The antibody in this series covers a mostly helical patch on a bacterial DUF86 domain-containing protein. The surface mixes acidic side chains, some on a short loop, with a cluster of nonpolar ones and a few basic residues.

Target sequence: MYYDKELARNSLQQIENAILKIEERASSFHSADDFLKTPFGMAMLDAICMQFIAIGESLKGLDKMTNNKLLPTHPEIPWKRIKGLRDIVAHHYFEIDIDVIWWILSHELQPLKKAITSMLSDLSE

Starting antibody Fv: VH: QVQLVQSGAEVKKPGSSVKVSCKASGGTISTGRFHWVRQAPGQGLEWIGRIRTFDDEANYNQKFKGRATITADKSTSTAYMELSSLRSEDTAVYYCARPGPDDGTVIAYWGQGTLVTVSS VL: QIQLTQSPSSLSASVGDRVTITCSASSSVLLLYWYQQKPGKAPKAWIYYASTLASGVPSRFSGSGSGTDYTLTISSLQPEDFATYYCQQYRSVVYTFGGGTKVEIK

Predicted starting complex, target first:
């Protein structure tokens, strides 16, 4: 390996923890509109979006520290879209529709979690 | 299975208004979306706007701001699009459309279209 | 608003040809879709999320791209593929269609 394995593992653990927070915060919502029904739902949506920002930042940093060698070992994950989500949430938040966030929660979160967990296992030997 | 049935063709004079209806059947619309898309003869698709029926929030293509009004009536499962100050270039087939049940981001179900002709 | 530019606006091709259609966005989009429309009919959703084929779409169709540049490819054109193809983006509450690409018989 041409990169600091311990530093990469720490970044992956932070990403896993952020995914677990997203899962918990979304667990009582069953549709996109459920988030909009109460001030609590809207607060959870904001909290979920903050974790997407953190995940995107950590993934960009992980690419840099691993010289783009780690994330490509999981080509099933649309890494460019996931990192691009961070940019959109951070800079265009009022332009994002709840239907897009719900789509990501429903279709992309579990594959991402599985990939992150697999990388953590590989780095732990 | 969701079906969308639109009101019949209309002929209108310039400067008047048209209101097209779209009735959904075979499902509920209480948490859904209705889109309106038009297509002038020989031209491409043009998104007019969308209404979210949960809270009646409507969003519009900037091109139609001030002229288009999209509404819905949950009790009759019907959406409406009204276009005012009609011009000859508003002659088009007007489609209502809805997302599928699995994905709110894709426009999956389309009505049969309503031809609106604007002529002197 | 994000604008989508499709290229070419029309093309003529023979059965068996490889066809490539492009869609270029004025700024980065998150989700991009392709629709097929035949004359006198409503559009059909054809490719989801840039690359996922809708149910029943033949495997000769493929989609690719991210950010601002997207393509639809037909590996070996068939008679039923003569139609107009539209790209459409979704990032915000405002939807945008491309101008369309008409695929005609040579």
């Amino acid at each position: 390996m041409y990169y600091d394995k311990e530093l990469a593992r720490n970044s992956l653990q932070q990403i896993e923890n952020a995914i677990l927070k997203i899962e918990e915060r979304a667990s009582s919502f069953h549709s996109a509109d459920d988030f909009l029904k109460t001030p609590f739902g809207m607060a959870m949506l904001d909290a979920i979006c903050m974790q997407f920002i953190a995940i995107g930042e950590s993934l960009k940093g992980l690419d840099k520290m691993t010289n783009n060698k780690l994330l490509p070992t999981h080509p099933e994950i649309p890494w460019k879209r996931i990192k691009g989500l961070r940019d959109i949430v951070a800079h265009h938040y009022f332009e994002i529709d709840i239907d897009v966030i719900w789509w990501i929660l429903s279709h992309e979160l579990q594959p991402l979690k599985k990939a992150i967990t697999s990388m953590l296992s590989d780095l732990s030997e | 299975q969701v079906q969308l049935v639109q009101s019949g063709a209309e002929v209108k004079k310039p400067g008047s208004s048209v209101k097209v209806s779209c009735k959904a059947s075979g499902g509920t619309i209480s948490t859904g979306r209705f889109h309106w898309v038009r297509q002038a003869p020989g031209q491409g698709l043009e998104w007019i706007g969308r209404i979210r029926t949960f809270d009646d929030e409507a969003n519009y293509n900037q091109k139609f701001k001030g002229r288009a009004t999209i509404t819905a009536d949950k009790s009759t499962s019907t959406a409406y699009m009204e276009l005012s100050s009609l011009r000859s270039e508003d002659t088009a087939v007007y489609y209502c459309a809805r997302p599928g049940p699995d994905d709110g981001t894709v426009i999956a179900y389309w009505g049969q279209g309503t031809l609106v002709t604007v002529s002197s | 608003q994000i604008q989508l530019t499709q290229s070419p606006s029309s093309l003529s091709a023979s059965v068996g040809d490889r066809v490539t259609i492009t869609c270029s966005a004025s700024s980065s989009v998150l989700l991009l879709y392709w629709y097929q429309q035949k004359p006198g009919k409503a559009p059909k959703a054809w490719i989801y999320y840039a690359s996922t084929l809708a149910s029943g779409v033949p495997s000769r169709f493929s989609g690719s791209g991210s950010g601002t540049d997207y393509t639809l490819t037909i590996s070996s054109l068939q008679p039923e593929d003569f139609a107009t193809y539209y790209c459409q983006q979704y990032r915000s509450v405002v939807y945008t269609f491309g101008g369309g690409t008409k695929v005609e018989i040579k």

Residues are numbered sequentially along each chain. All structures and binding outcomes here come from computation rather than measurement. Each design is compared with its parent, the best design up to that point.

## Light-chain L30Q

Problem: What happens when glutamine replaces this CDR-L1 leucine?

Solution: L30Q is predicted to bind far more weakly. Leucine rests against target L85, I88 and V100, while glutamine keeps only the latter two. A polar amide probably suits this greasy patch poorly. The parent stays.

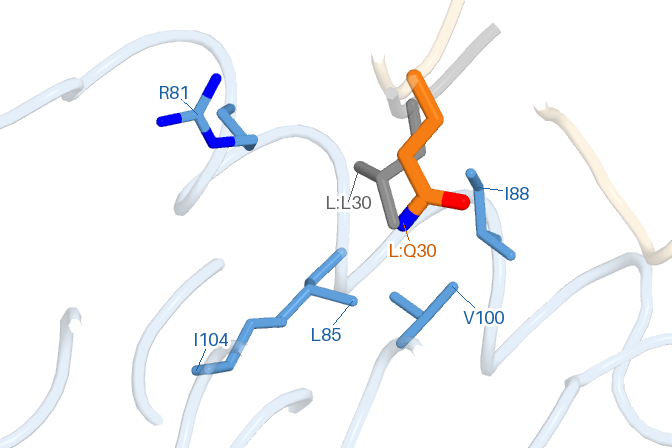
Light-chain L30Q near target L85, I88 and V100, with the old side chain gray, the new one orange and target residues blue. Each close-up shows one of several predicted models, with close polar atoms joined by dashes; the text counts only contacts that most of the models share.

## Heavy-chain D102L

Problem: How does trading an acid for leucine in CDR-H3 fare?

Solution: D102L is predicted to be neutral and is not kept. Either side chain only grazes target H107. The salt bridge from light-chain R91 to target E95 also disappears, suggesting that it is dispensable.

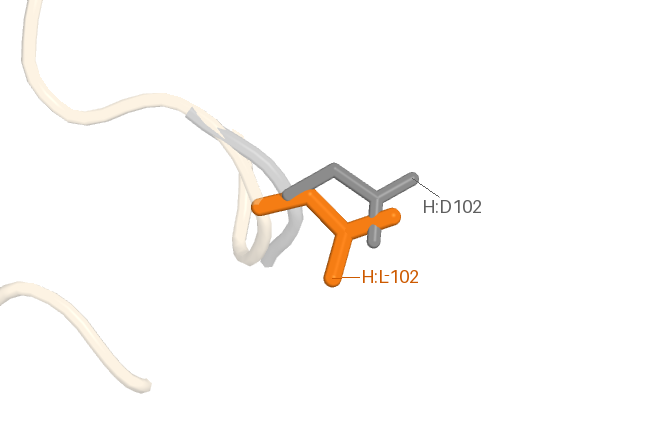
Heavy-chain D102L, with no target residue near enough to draw.

## Heavy-chain R50Y and D102N, light-chain L31F

Problem: What do two new rings and an amide do across three loops?

Solution: The combination ranks far lower and is dropped. In the parent, heavy-chain R50 pairs with target D97 and D99, heavy-chain D102 is peripheral, and light-chain L31 meets target V100 and W103. The variant cannot be placed reliably, so its contacts cannot apportion the blame.

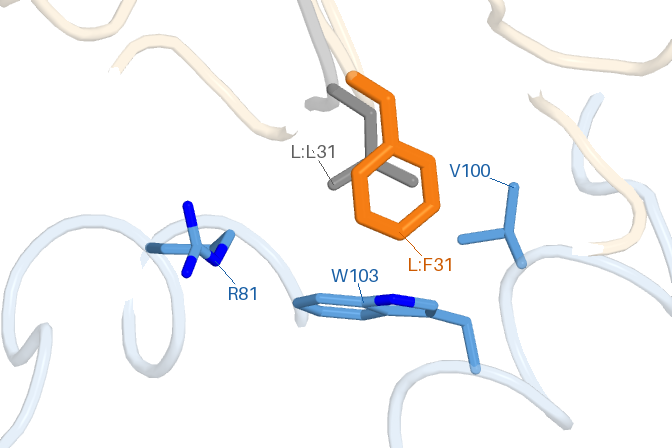
Light-chain L31F, overlaid on the parent's pose beside target R81, V100 and W103.

## Light-chain L30R

Problem: How does arginine compare with leucine in CDR-L1?

Solution: L30R is expected to hurt badly, so leucine stays. Arginine hydrogen-bonds to the backbone of target R81 and still touches I88, but gives up L85 and V100. Light-chain R91 and S92 lose contacts too. The new bond apparently cannot make up for the lost packing.

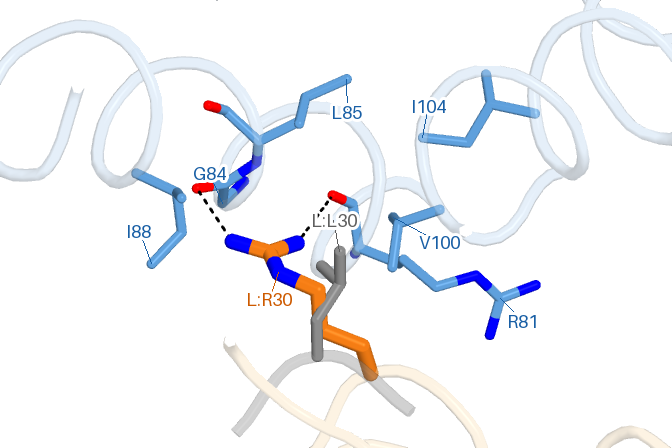
Light-chain L30R among target R81, L85, I88 and V100.

## Heavy-chain R50Y

Problem: What does this CDR-H2 tyrosine do alone?

Solution: The predicted effect of R50Y is strongly negative, and the parent stands. No dependable binding pose emerges. Tyrosine lacks the charge that pairs arginine with target D97 and D99, a likely reason for the drop. This mutation alone could account for the earlier triple's result.

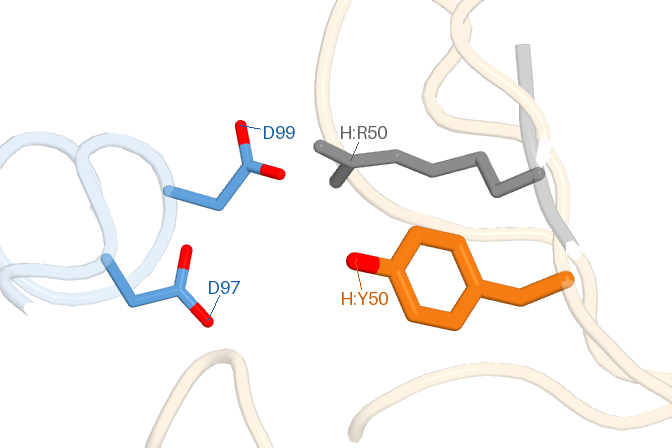
Heavy-chain R50Y beside target D97 and D99.

## Heavy-chain R33H

Problem: What if this CDR-H1 arginine becomes histidine?

Solution: R33H ranks far lower and is set aside. Arginine forms salt bridges with target D33 and D99, whereas the variant's placement is uncertain. Histidine is shorter and mostly uncharged at neutral pH, so it probably cannot serve both acids.

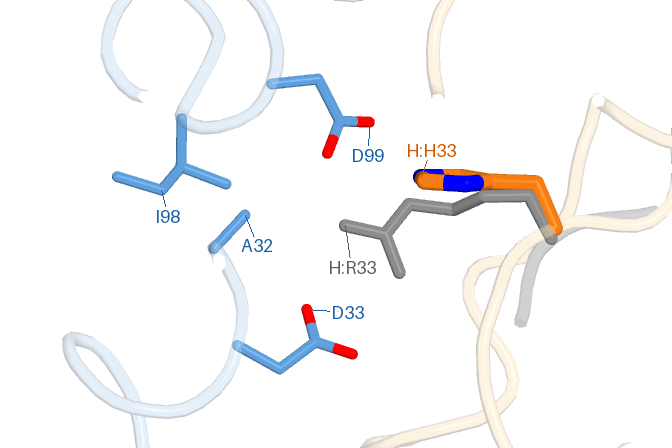
Heavy-chain R33H, overlaid on the parent's pose near target D33 and D99.

## Light-chain R91G

Problem: What follows from removing this CDR-L3 side chain?

Solution: R91G is predicted to bind more tightly and becomes the parent. Arginine lay against target I88 and paired with E95, while glycine just brushes I88 and V100. Heavy-chain R52 gains contact with target L36. The local contacts do not explain the improvement, though glycine may let the loop settle more comfortably.

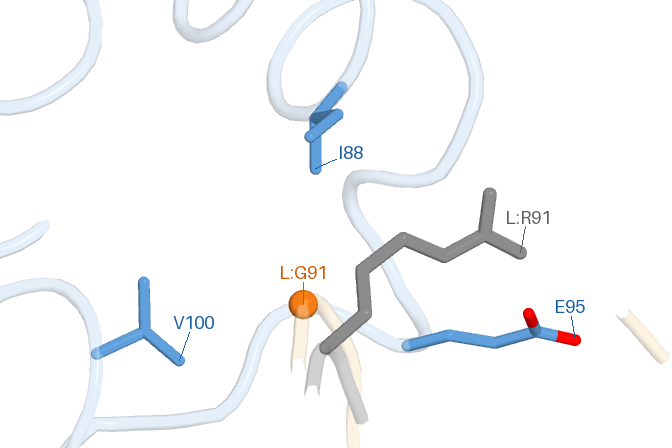
Light-chain R91G with target I88, E95 and V100.

## Light-chain L30W

Problem: How does a large aromatic fare in CDR-L1?

Solution: L30W is predicted to be deleterious and is not kept. Tryptophan retains this parent's contacts with target R81, L85 and I88, and adds V100 and I104. However, light-chain S66 parts from target K80, and light-chain Y90 from target D99. The bulky ring may nudge other contacts out of place.

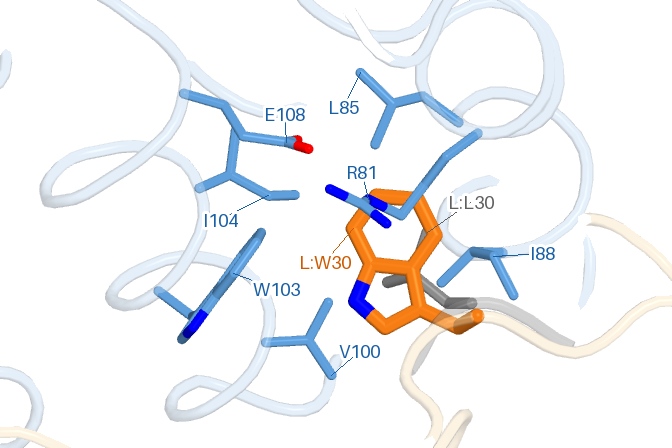
Light-chain L30W among target R81, L85, I88, V100 and I104.

## Light-chain V93Y

Problem: What does tyrosine do in place of this CDR-L3 valine?

Solution: V93Y is expected to hurt, so valine stays. Valine touches target E95 and D97, with a backbone-to-backbone hydrogen bond to E95. Tyrosine bonds instead to the backbone of target I96 and D97. Despite some new contacts elsewhere, heavy-chain R50 loses its bridge to target D97, and light-chain L30 loses target L85, which may outweigh the gains.

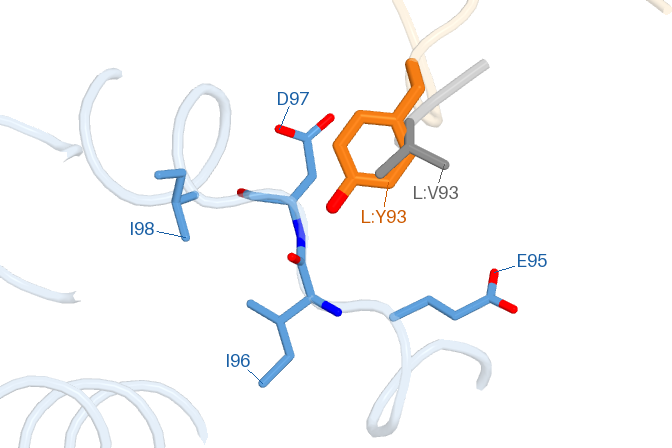
Light-chain V93Y beside target E95, I96 and D97.

## Heavy-chain T53V and G104H, light-chain S92L

Problem: What comes of changing CDR-H2, CDR-H3 and CDR-L3 together?

Solution: The predicted effect is positive, and all three mutations carry forward. Heavy-chain H104 presses against target D99 and hydrogen-bonds to it, where glycine hardly reached. Heavy-chain position 53 has no consistent target contact either way, and light-chain L92 touches target E95 as serine did. Histidine is a plausible contributor, but this design does not isolate it.

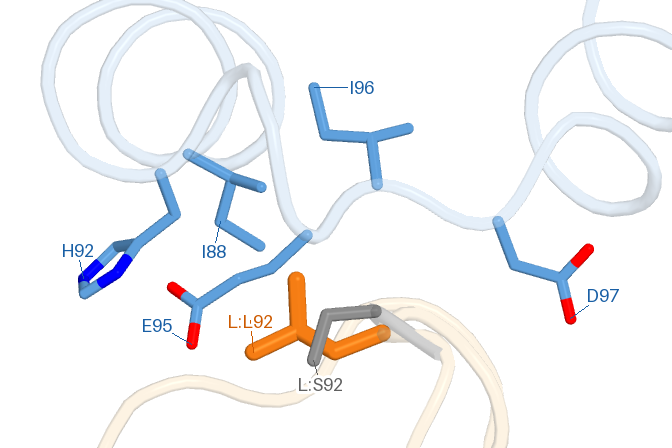
Light-chain S92L near target H92, E95 and D97.

## Heavy-chain R33K and R52F, light-chain V93Y

Problem: How does a lysine swap fare alongside two new aromatics?

Solution: This design is predicted to bind much more weakly and is discarded. The antibody adopts a different pose. Heavy-chain position 33 trades target D33 and D99 for E24, and heavy-chain position 52 trades target L36 for L20 and K21. Light-chain position 93 leaves the acidic loop for target M44. No single mutation can be blamed.

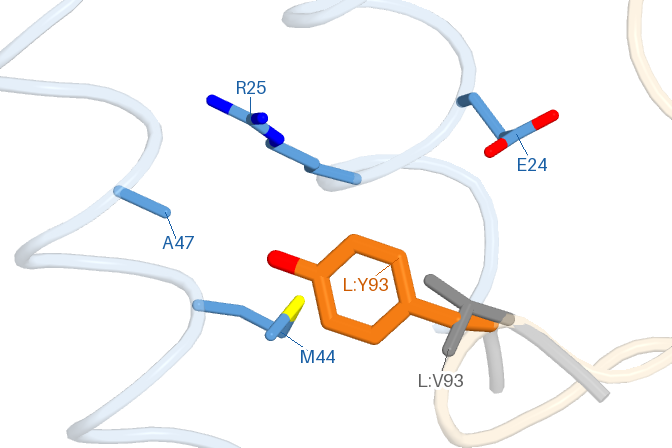
Light-chain V93Y near target E24, R25, M44 and A47, with the parent overlaid on the variant's pose.

## Heavy-chain F54Q, light-chain L30Q and G91R

Problem: What do two glutamines and a restored arginine do?

Solution: Together they rank far lower, leaving the parent in place. The modelled pose is unreliable. In the parent, heavy-chain F54 lies against target D33, L36 and K37, light-chain L30 covers the nonpolar patch, and light-chain G91 shares a backbone hydrogen bond with target D97. Earlier comparisons disfavor both light-chain substitutions, so the role of F54Q remains unknown.

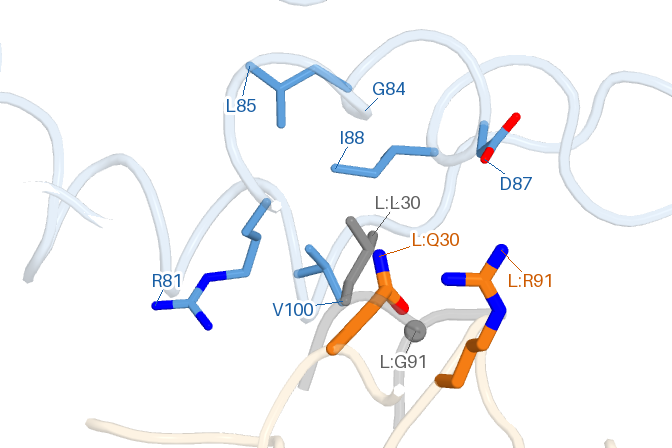
Light-chain L30Q and G91R with target R81, L85, I88 and V100.

## Light-chain L92S

Problem: What happens when this CDR-L3 leucine returns to serine?

Solution: L92S ranks about level, and the parent keeps leucine. Both residues touch target E95, though heavy-chain D103 loses a hydrogen bond to target W103. The earlier triple's gain therefore probably comes from one or both heavy-chain mutations.

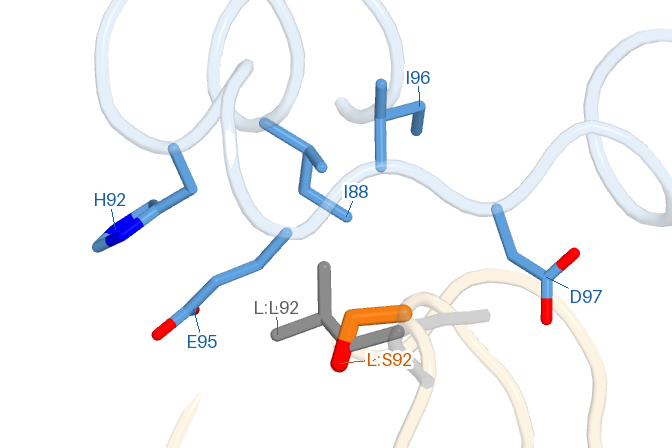
Light-chain L92S near target H92, E95 and D97.

## Light-chain Y90N

Problem: How does a small amide compare with this CDR-L3 ring?

Solution: Y90N is predicted to be beneficial and is kept. Tyrosine rested on target D99 and V100, whereas asparagine only skims V100. Heavy-chain T105 gains contact with target V100, while heavy-chain D103 and H104 lose hydrogen bonds to target W103 and D99, respectively. Relief of crowding is possible, but the contacts give no clear explanation.

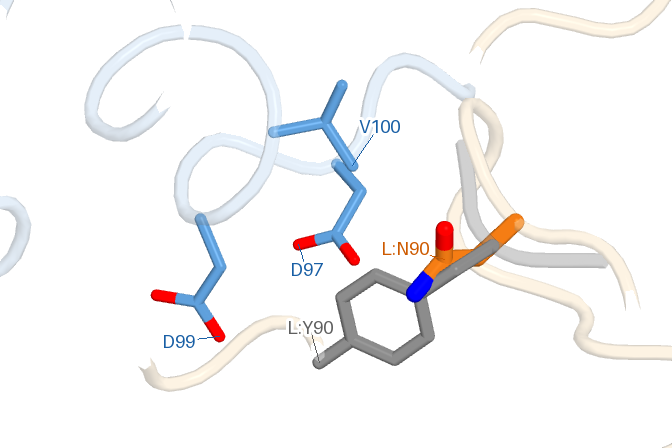
Light-chain Y90N beside target D97, D99 and V100.

## What this target wants

The best design overall carries heavy-chain T53V and G104H with light-chain Y90N, R91G and S92L. It ranks far higher than the start, and its interface is predicted with confidence.

Final antibody Fv: VH: QVQLVQSGAEVKKPGSSVKVSCKASGGTISTGRFHWVRQAPGQGLEWIGRIRVFDDEANYNQKFKGRATITADKSTSTAYMELSSLRSEDTAVYYCARPGPDDHTVIAYWGQGTLVTVSS VL: QIQLTQSPSSLSASVGDRVTITCSASSSVLLLYWYQQKPGKAPKAWIYYASTLASGVPSRFSGSGSGTDYTLTISSLQPEDFATYYCQQNGLVVYTFGGGTKVEIK

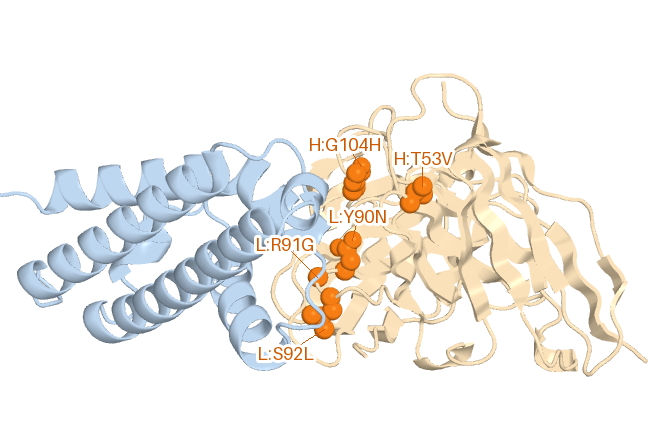
The final complex, with the target pale blue, the antibody pale orange and side chains that differ from the start as orange spheres.

The predictions favor arginine at heavy-chain positions 33 and 50, where long, positive side chains together engage target D33, D97 and D99. At light-chain position 30, they favor a medium-sized nonpolar residue against target L85, I88 and V100. Leucine outranks tryptophan there and far outranks glutamine and arginine.

Around these anchors, heavy-chain F54 covers target L36 and K37, and heavy-chain H104 meets target D99. Heavy-chain T105 and light-chain L31 and Y49 surround target W103. None of these is tested alone.

In light-chain CDR-L3, the predictions prefer the smaller option at three positions: asparagine at 90, glycine at 91 and valine at 93. The latter two bond to the target's acidic loop through their backbones, while position 92 accepts serine or leucine. The changes to avoid, by these predictions, are removing either anchoring charge, putting a polar side chain on the greasy patch, and adding bulk just to collect contacts.